The binder covers a largely hydrophobic surface on the microcin J25-processing protein McjB C-terminal domain-containing protein from Acidobacteriota. Helices and strands there present aromatic and aliphatic side chains, and a neighbouring loop offers a phenylalanine.

Target sequence: MGLLVFEAYVRLIAFDLYLRRGSFSALYERVRGCPVRIGVARLGSVERICAAVDLATIWYWKEVLCLQRSAATVCMLRKHGIPAELVIGAQSTPFKAHAWVEADGSVVNDKPYMPTKYTVLDRC

The binder is a nanobody with this starting sequence: EVQLVESGGGLVQPGRSLTLSCAASGFTSDMNARGWYRQAPGKQRELVAAIIDGPFNIADSVKGRFTISRDNAKNSIYLQMNSLRPEDTALYYCAAAAIDGDEEYWGQGTQVTVSS

Backbone model:
Amino acid sequence: MGLLVFEAYVRLIAFDLYLRRGSFSALYERVRGCPVRIGVARLGSVERICAAVDLATIWYWKEVLCLQRSAATVCMLRKHGIPAELVIGAQSTPFKAHAWVEADGSVVNDKPYMPTKYTVLDRC
Amino acid sequence: EVQLVESGGGLVQPGRSLTLSCAASGFTSDMNARGWYRQAPGKQRELVAAIIDGPFNIADSVKGRFTISRDNAKNSIYLQMNSLRPEDTALYYCAAAAIDGDEEYWGQGTQVTVSS
Repeated sequence: MGLLVFEAYVRLIAFDLYLRRGSFSALYERVRGCPVRIGVARLGSVERICAAVDLATIWYWKEVLCLQRSAATVCMLRKHGIPAELVIGAQSTPFKAHAWVEADGSVVNDKPYMPTKYTVLDRC
Repeated sequence: EVQLVESGGGLVQPGRSLTLSCAASGFTSDMNARGWYRQAPGKQRELVAAIIDGPFNIADSVKGRFTISRDNAKNSIYLQMNSLRPEDTALYYCAAAAIDGDEEYWGQGTQVTVSS
């Protein structure tokens, strides 16, 4: 768990920098470039990785927004051999945008009703 | 002060095209989500299209006829409306929000009327 939390924390910093110095597009392309590693951990790792990101978020020195958290989660899951997608959505009333992570057709780092609340704009 | 100003509305014949523009000012860099809404008389306001930097979605009712685009240099979004129908007659609004933000901002609206 400690090594997973450390990795999660480093990834939160990396995506923070993409948002501060780059743009949404820079972050999005970085996520698109994260490959799924072959021959590594299986299903039990989703819960541990998401928990590690949650814990790293709690210890982060400022508020971690959904886009930063979700980008870190996707790339971490992929490094550990788990296919995952960053999902960007918008809701109609009120107008809001949100980001979350899906793996194997399920939301893994947010509430399961995200795809019914938000209209999906894209997945990467 | 955050401002959204729509333009490009008007009266147009069915089958024709129209381009709406929405210029934004006073935004911080984190206000990165934009949307086009419309409200026909006696109906609820509905989301027609949404865009962040690149990702976008178009409502099913206008898919294939409307497109949304964004010009970051002009801090503007556009709604290209092709093959207009009388049912597209509505007041069209521009909206903005930050991803994971609680505040939404609205323009004054621009009227589009499609009639023979």

Every structure and outcome here is a computational prediction, untested by experiment. Numbering runs sequentially along each chain, without an antibody scheme.

At the start, the binder's CDR2 lies against target F24, I88 and L121, while CDR3 reaches target C66, L67 and the stretch from P94 to H98. Binder A33, Y37, A95 and A97 gather around target F95. Each round edits the template, meaning the best design so far.

Round 1. What happens when D100L replaces an aspartate in CDR3 with leucine?

Prediction: The variant is predicted to bind worse. Binder D100 rests against target C66 and hydrogen-bonds to its backbone, while its own backbone bonds to that of target A97. Leucine instead touches target L19 and L65, and binder I99 loses target F24, A97 and H98. The aspartate probably anchors the loop in a way that a nonpolar side chain cannot. The template stays.

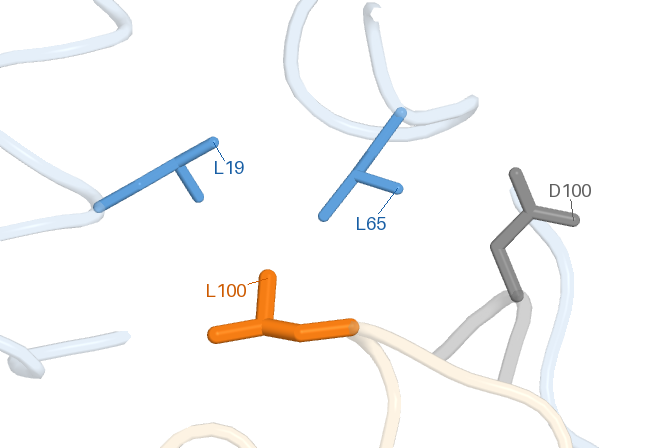
D100L beside target L19 and L65, with the old side chain in gray, the new one in orange and target residues in blue. These views use one predicted model apiece and draw its polar contacts as dashes; the discussion ignores those that don't recur across predictions.

Round 2. How does the design fare with phenylalanines in CDR2 and CDR3, through I52F and A97F?

Prediction: It is predicted to bind far more weakly. In the template, binder I52 nestles against target F24, I88 and L121, and binder A97 meets target F95. The variant cannot be placed reliably, so its contacts are unknown. Either ring might crowd its site, but the effects cannot be separated. Both edits are dropped.

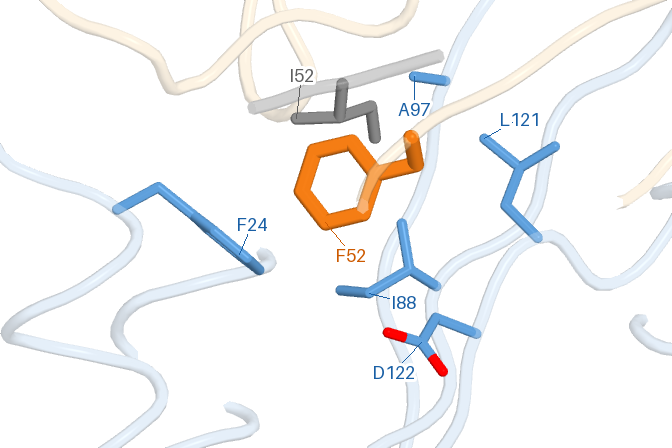
I52F with target F24, I88, A97, L121 and D122.

Round 3. What does a negative charge in CDR2, from I52D alone, do?

Prediction: This edit is predicted to diminish binding greatly and is discarded. No dependable pose emerges. Aspartate would face the nonpolar target residues F24, I88 and L121, which likely offer nothing to repay the cost of stripping water from its charge.

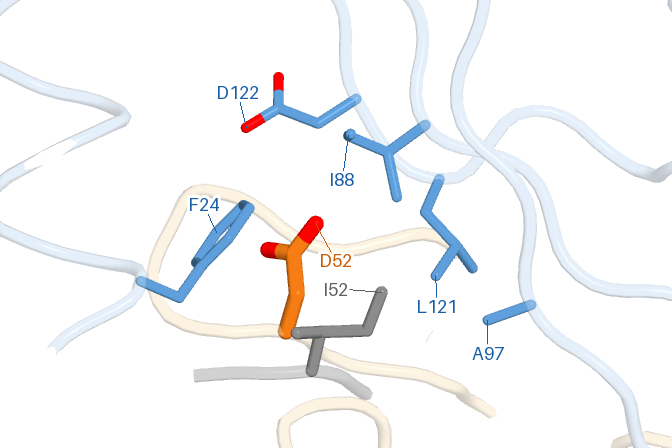
I52D among target F24, I88, A97, L121 and D122.

Round 4. How does an aromatic ring at that position, I52Y, compare with the template?

Prediction: The tyrosine variant is predicted to bind worse. Binder Y52 keeps target F24 and I88 but loses L121. Binder D30 and M31 gain contacts around target F24, yet binder P55 parts from target Y28 and binder I99 from target F24. The larger ring seems to fit only by unsettling its neighbours, and isoleucine stays.

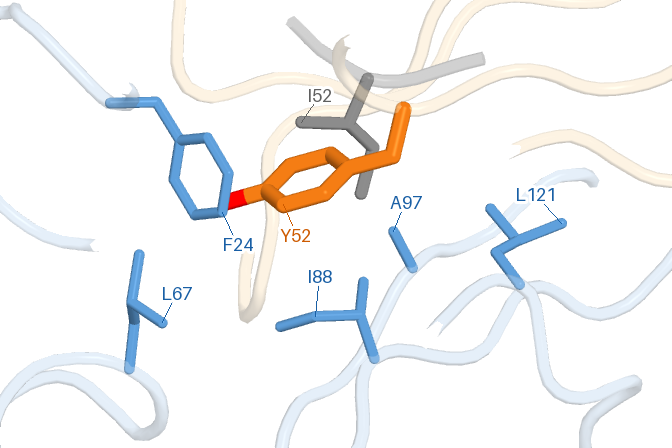
I52Y with target F24, L67, I88, A97 and L121.

Round 5. What follows when G35Y gives a CDR1 glycine an aromatic side chain?

Prediction: The edit is predicted to be strongly deleterious and is left behind. Binder G35 only grazes target F95, and the variant has no trustworthy placement. With other binder residues already surrounding that ring, there is probably no room for tyrosine.

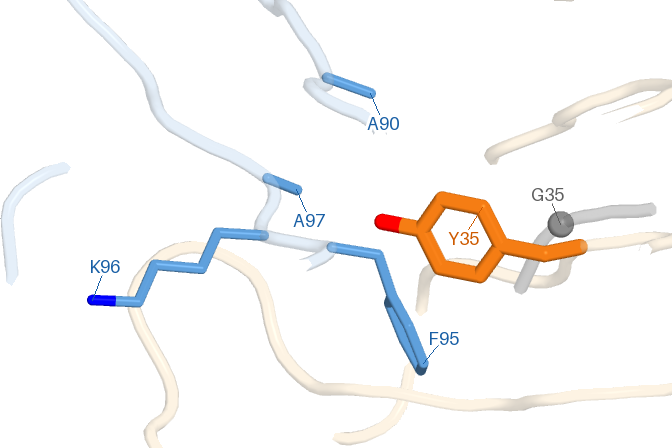
G35Y near target A90, F95, K96 and A97.

Round 6. What is the combined effect of I52L and P55D in CDR2 and E104Y in CDR3?

Prediction: Together they are predicted to diminish binding sharply, and none is kept. Leucine reshapes the side chain facing target F24, I88 and L121. Aspartate replaces a proline lying against target F24, Y28, L121 and D122, where like charges could repel. Tyrosine replaces a glutamate that hydrogen-bonds to the backbone of target F95. The new pose is uncertain, and any of these could be responsible.

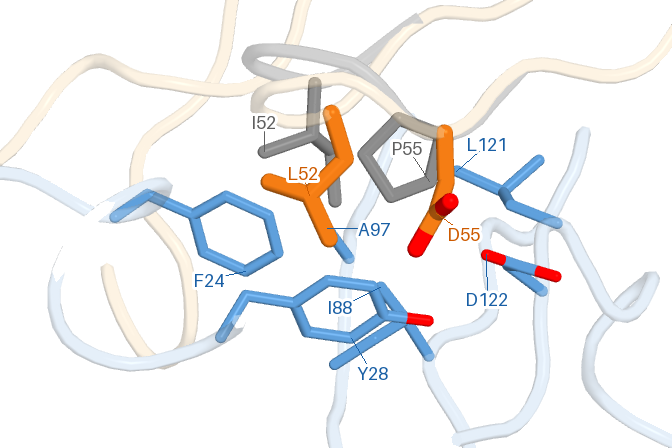
P55D and I52L, overlaid on the template's pose, with target F24, Y28, I88, L121 and D122.

Round 7. How do G35D, F56L and A98G, spread across the CDRs, affect binding?

Prediction: This variant is predicted to bind much worse, so the template stands. Binder G35, F56 and A98 only brush target F95, L121 and A97, respectively, and without a reliable new pose the contacts explain little. A charge beside target F95 or a more flexible CDR3 might contribute.

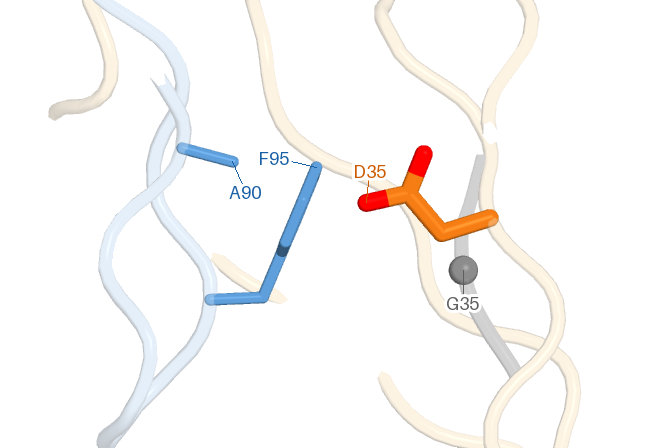
G35D beside target A90 and F95.

Round 8. What comes of M31Y, which exchanges a CDR1 methionine for tyrosine?

Prediction: The design is predicted to bind more tightly. Binder M31 has no persistent contact with the target. Y31 lies against target L19, G22, S23, F24, L27 and L67, and hydrogen-bonds to the backbone of G22 and S23. Tyrosine plausibly suits this patch because it combines a broad, rigid face for the nonpolar side chains with a hydroxyl for exposed backbone. M31Y enters the template.

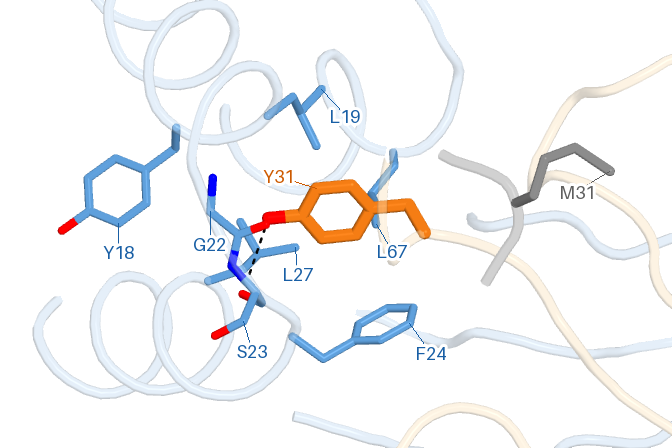
M31Y with target Y18, L19, G22, S23, F24, L27 and L67.

Round 9. What happens with D53S in CDR2 and A96N in CDR3?

Prediction: The pair is predicted to be beneficial. Binder S53 keeps the aspartate's contact with target F24 and adds a hydrogen bond to target D122. N96, like the alanine before it, only skims target F95. Elsewhere, binder A97 gains target K96 while binder A33 loses target F95. The new hydrogen bond may help, but neither edit is tested alone. Both are carried forward.

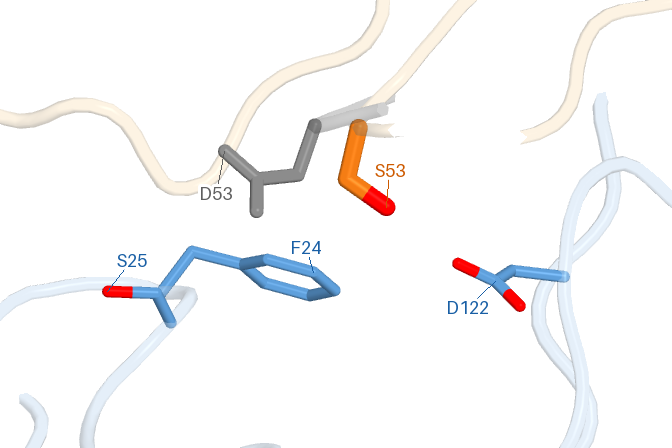
D53S near target F24, S25 and D122.

Round 10. How does the template respond to S53D and P55F in CDR2, together with D102E in CDR3?

Prediction: These edits are predicted to boost binding. Binder P55 touches only target D122 in this template, whereas F55 spreads across target F24, Y28, I88, L121 and D122. Restoring D53 gives up the serine's hydrogen bond, and E102 has no lasting contact where D102 grazed target K96. Binder A33 regains target F95, and binder A50 loses target L121. The ring's wider hydrophobic coverage is a plausible explanation, though the credit belongs to the set. All three join the template.

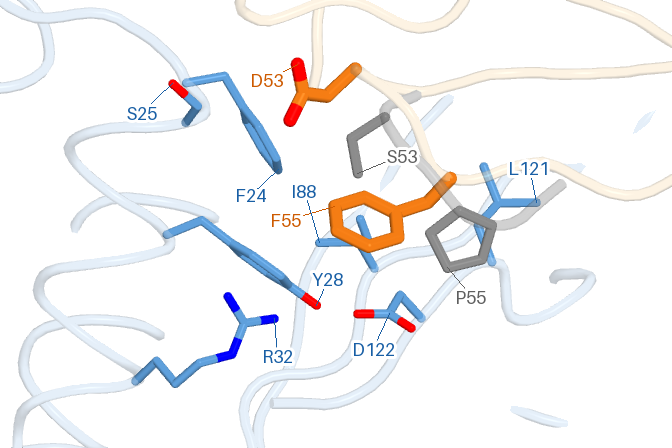
P55F and S53D with target F24, S25, Y28, R32, I88, L121 and D122.

Round 11. What does I52M, a swap of one hydrophobic side chain for another, do?

Prediction: The variant is predicted to bind far more weakly. Methionine retains target F24 but loses I88 and L121. Binder F55 also loses target I88, binder I99 loses target F24, and binder A33 loses target F95, although binder D100 gains target L65. Hydrophobicity alone appears insufficient: this site seems to favor the compact, branched shape of isoleucine, which is retained.

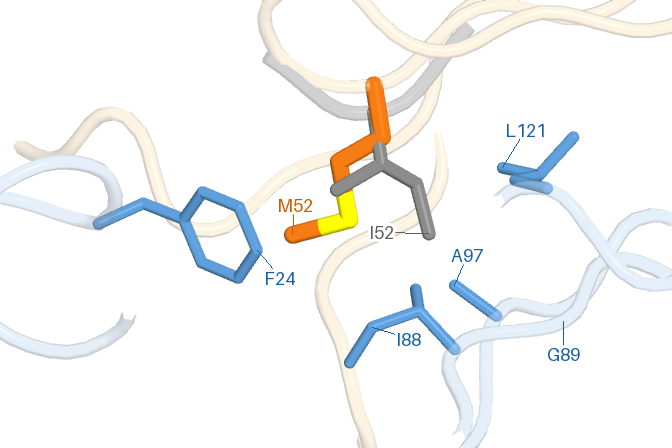
I52M among target F24, I88, G89, A97 and L121.

Round 12. What is the effect of A97L in the binder's CDR3?

Prediction: It is predicted to be highly deleterious and is not adopted. Binder A97 sits against target F95, and the leucine variant yields no credible pose. A methyl group may be all that fits, a reading consistent with the round that included A97F.

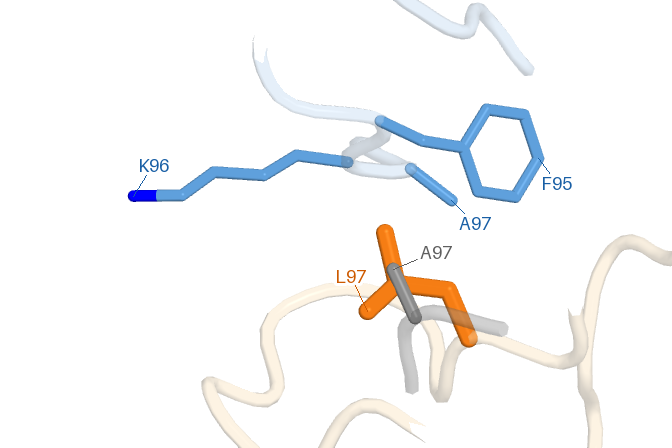
Binder A97L beside target F95, K96 and A97.

Round 13. How does CDR3 fare with N96F, I99Y and D100S?

Prediction: The design is predicted to bind much worse, and its placement is unresolved. Binder N96 hardly meets target F95, but I99 contacts target F24, L67, A97 and H98, and D100 bonds to the backbone of target C66 and A97. The rings may be too bulky, or serine may anchor the loop poorly. The causes cannot be separated, and the template is unchanged.

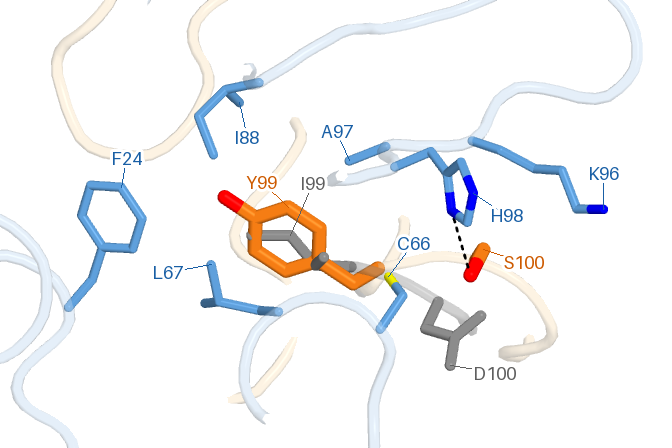
I99Y and D100S with target F24, C66, L67, A97 and H98.

Round 14. What happens when R34M removes a positive charge from CDR1?

Prediction: The edit is predicted to diminish binding, so arginine stays. Both residues make only glancing contact with target F95. Binder I99 trades target F24 for C66, binder D100 gains a hydrogen bond to target H98, and binder E104 gains target P94. These contacts do not clearly explain the result, which may be indirect.

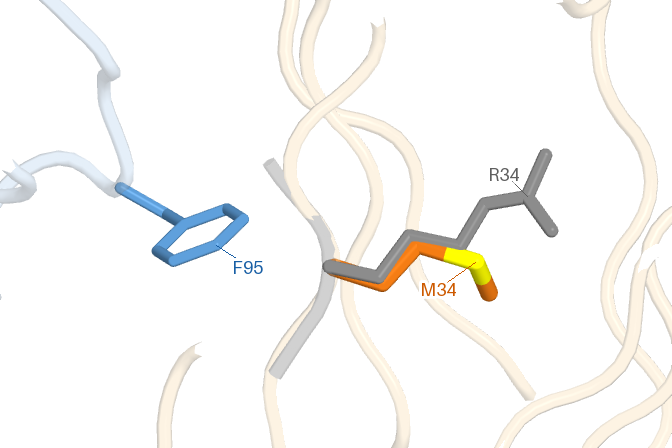
R34M near target F95.

Round 15. How does Y31L, an aliphatic replacement for the CDR1 tyrosine, compare?

Prediction: With leucine, the design is predicted to bind far worse. In the current template, binder Y31 hydrogen-bonds to the backbone of target Y18 and S23 and lies against L19, S23, F24, L27 and L67. Leucine touches target L19, G22 and F24 without those bonds, and binder I99 loses target H98. Like methionine, it probably lacks the ring and polar tip that suit this patch. Y31 remains.

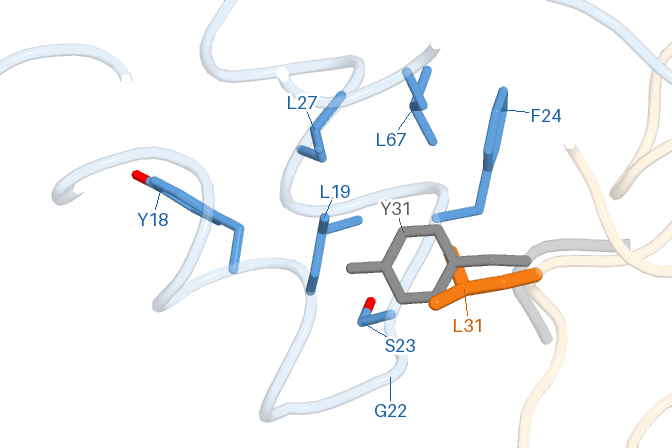
Y31L with target Y18, L19, G22, S23, F24, L27 and L67.

Round 16. What results from D30L, F56Y and D100Y together?

Prediction: The combination is predicted to be severely deleterious and is set aside. Binder D30 contacts target S23 and F24 and bonds to the F24 backbone, much as binder D100 does at target C66. Binder F56 scarcely reaches target L121. No clear pose is available, but losing the aspartates' backbone bonds is a reasonable suspicion.

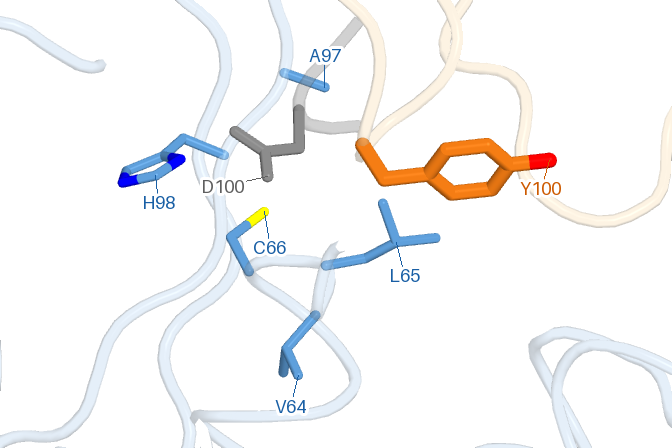
D100Y near target V64, L65, C66, A97 and H98.

Round 17. What do D53I in CDR2 and A95R and D100Q in CDR3 do?

Prediction: The variant is predicted to bind much more weakly, with no settled arrangement on the target. In the template, binder D53 touches target F24, A95 meets target F95, and D100 holds the backbone of target C66. Arginine may crowd the F95 ring, and the longer glutamine may misplace a hydrogen bond, but no edit is isolated. None is kept.

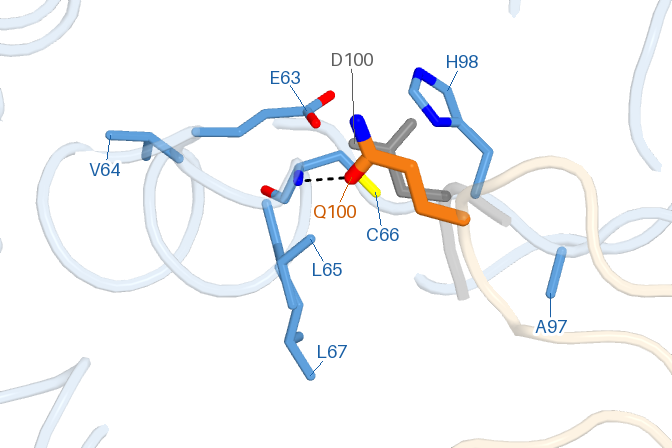
D100Q with target E63, V64, L65, C66, L67, A97 and H98.

The best design overall is the template from round 10, which is predicted to bind far better than the start. It carries M31Y, P55F, A96N and D102E, with position 53 back at aspartate.

Final sequence: EVQLVESGGGLVQPGRSLTLSCAASGFTSDYNARGWYRQAPGKQRELVAAIIDGFFNIADSVKGRFTISRDNAKNSIYLQMNSLRPEDTALYYCANAAIDGEEEYWGQGTQVTVSS

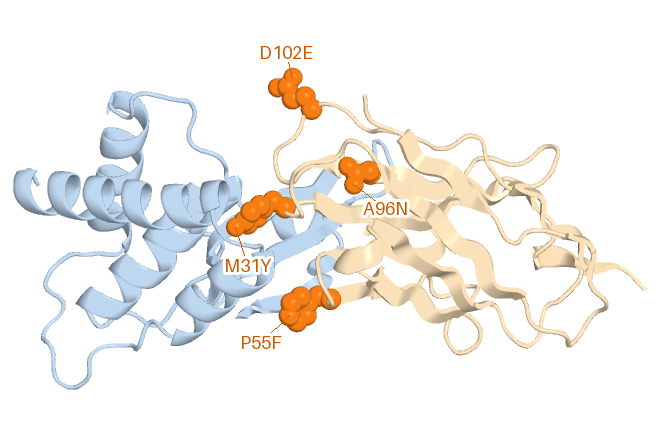
The final complex, with the target in pale blue, the binder in pale orange and side chains that differ from the start as orange spheres.

The predictions favor a binder that surrounds target F24 with well-fitted side chains from every CDR. Tyrosine at binder position 31 combines hydrophobic contact with hydrogen bonds to the target backbone. Isoleucine at 52 bridges target F24, I88 and L121. Phenylalanine at 55 and isoleucine at 99 extend that packing, although both are judged only alongside other edits. Binder aspartates at 30 and 100 bond to the target backbone, with the more direct evidence for D100.

Around target F95, the predictions favor small binder residues, namely glycine at 35, alanine at 97 and, less certainly, alanine at 95. They argue against adding bulk there, against charged, aromatic or unbranched replacements for I52, and against leucine at 31 or 100. They also favor keeping binder R34, a reminder that a residue with little direct contact is not necessarily free to change.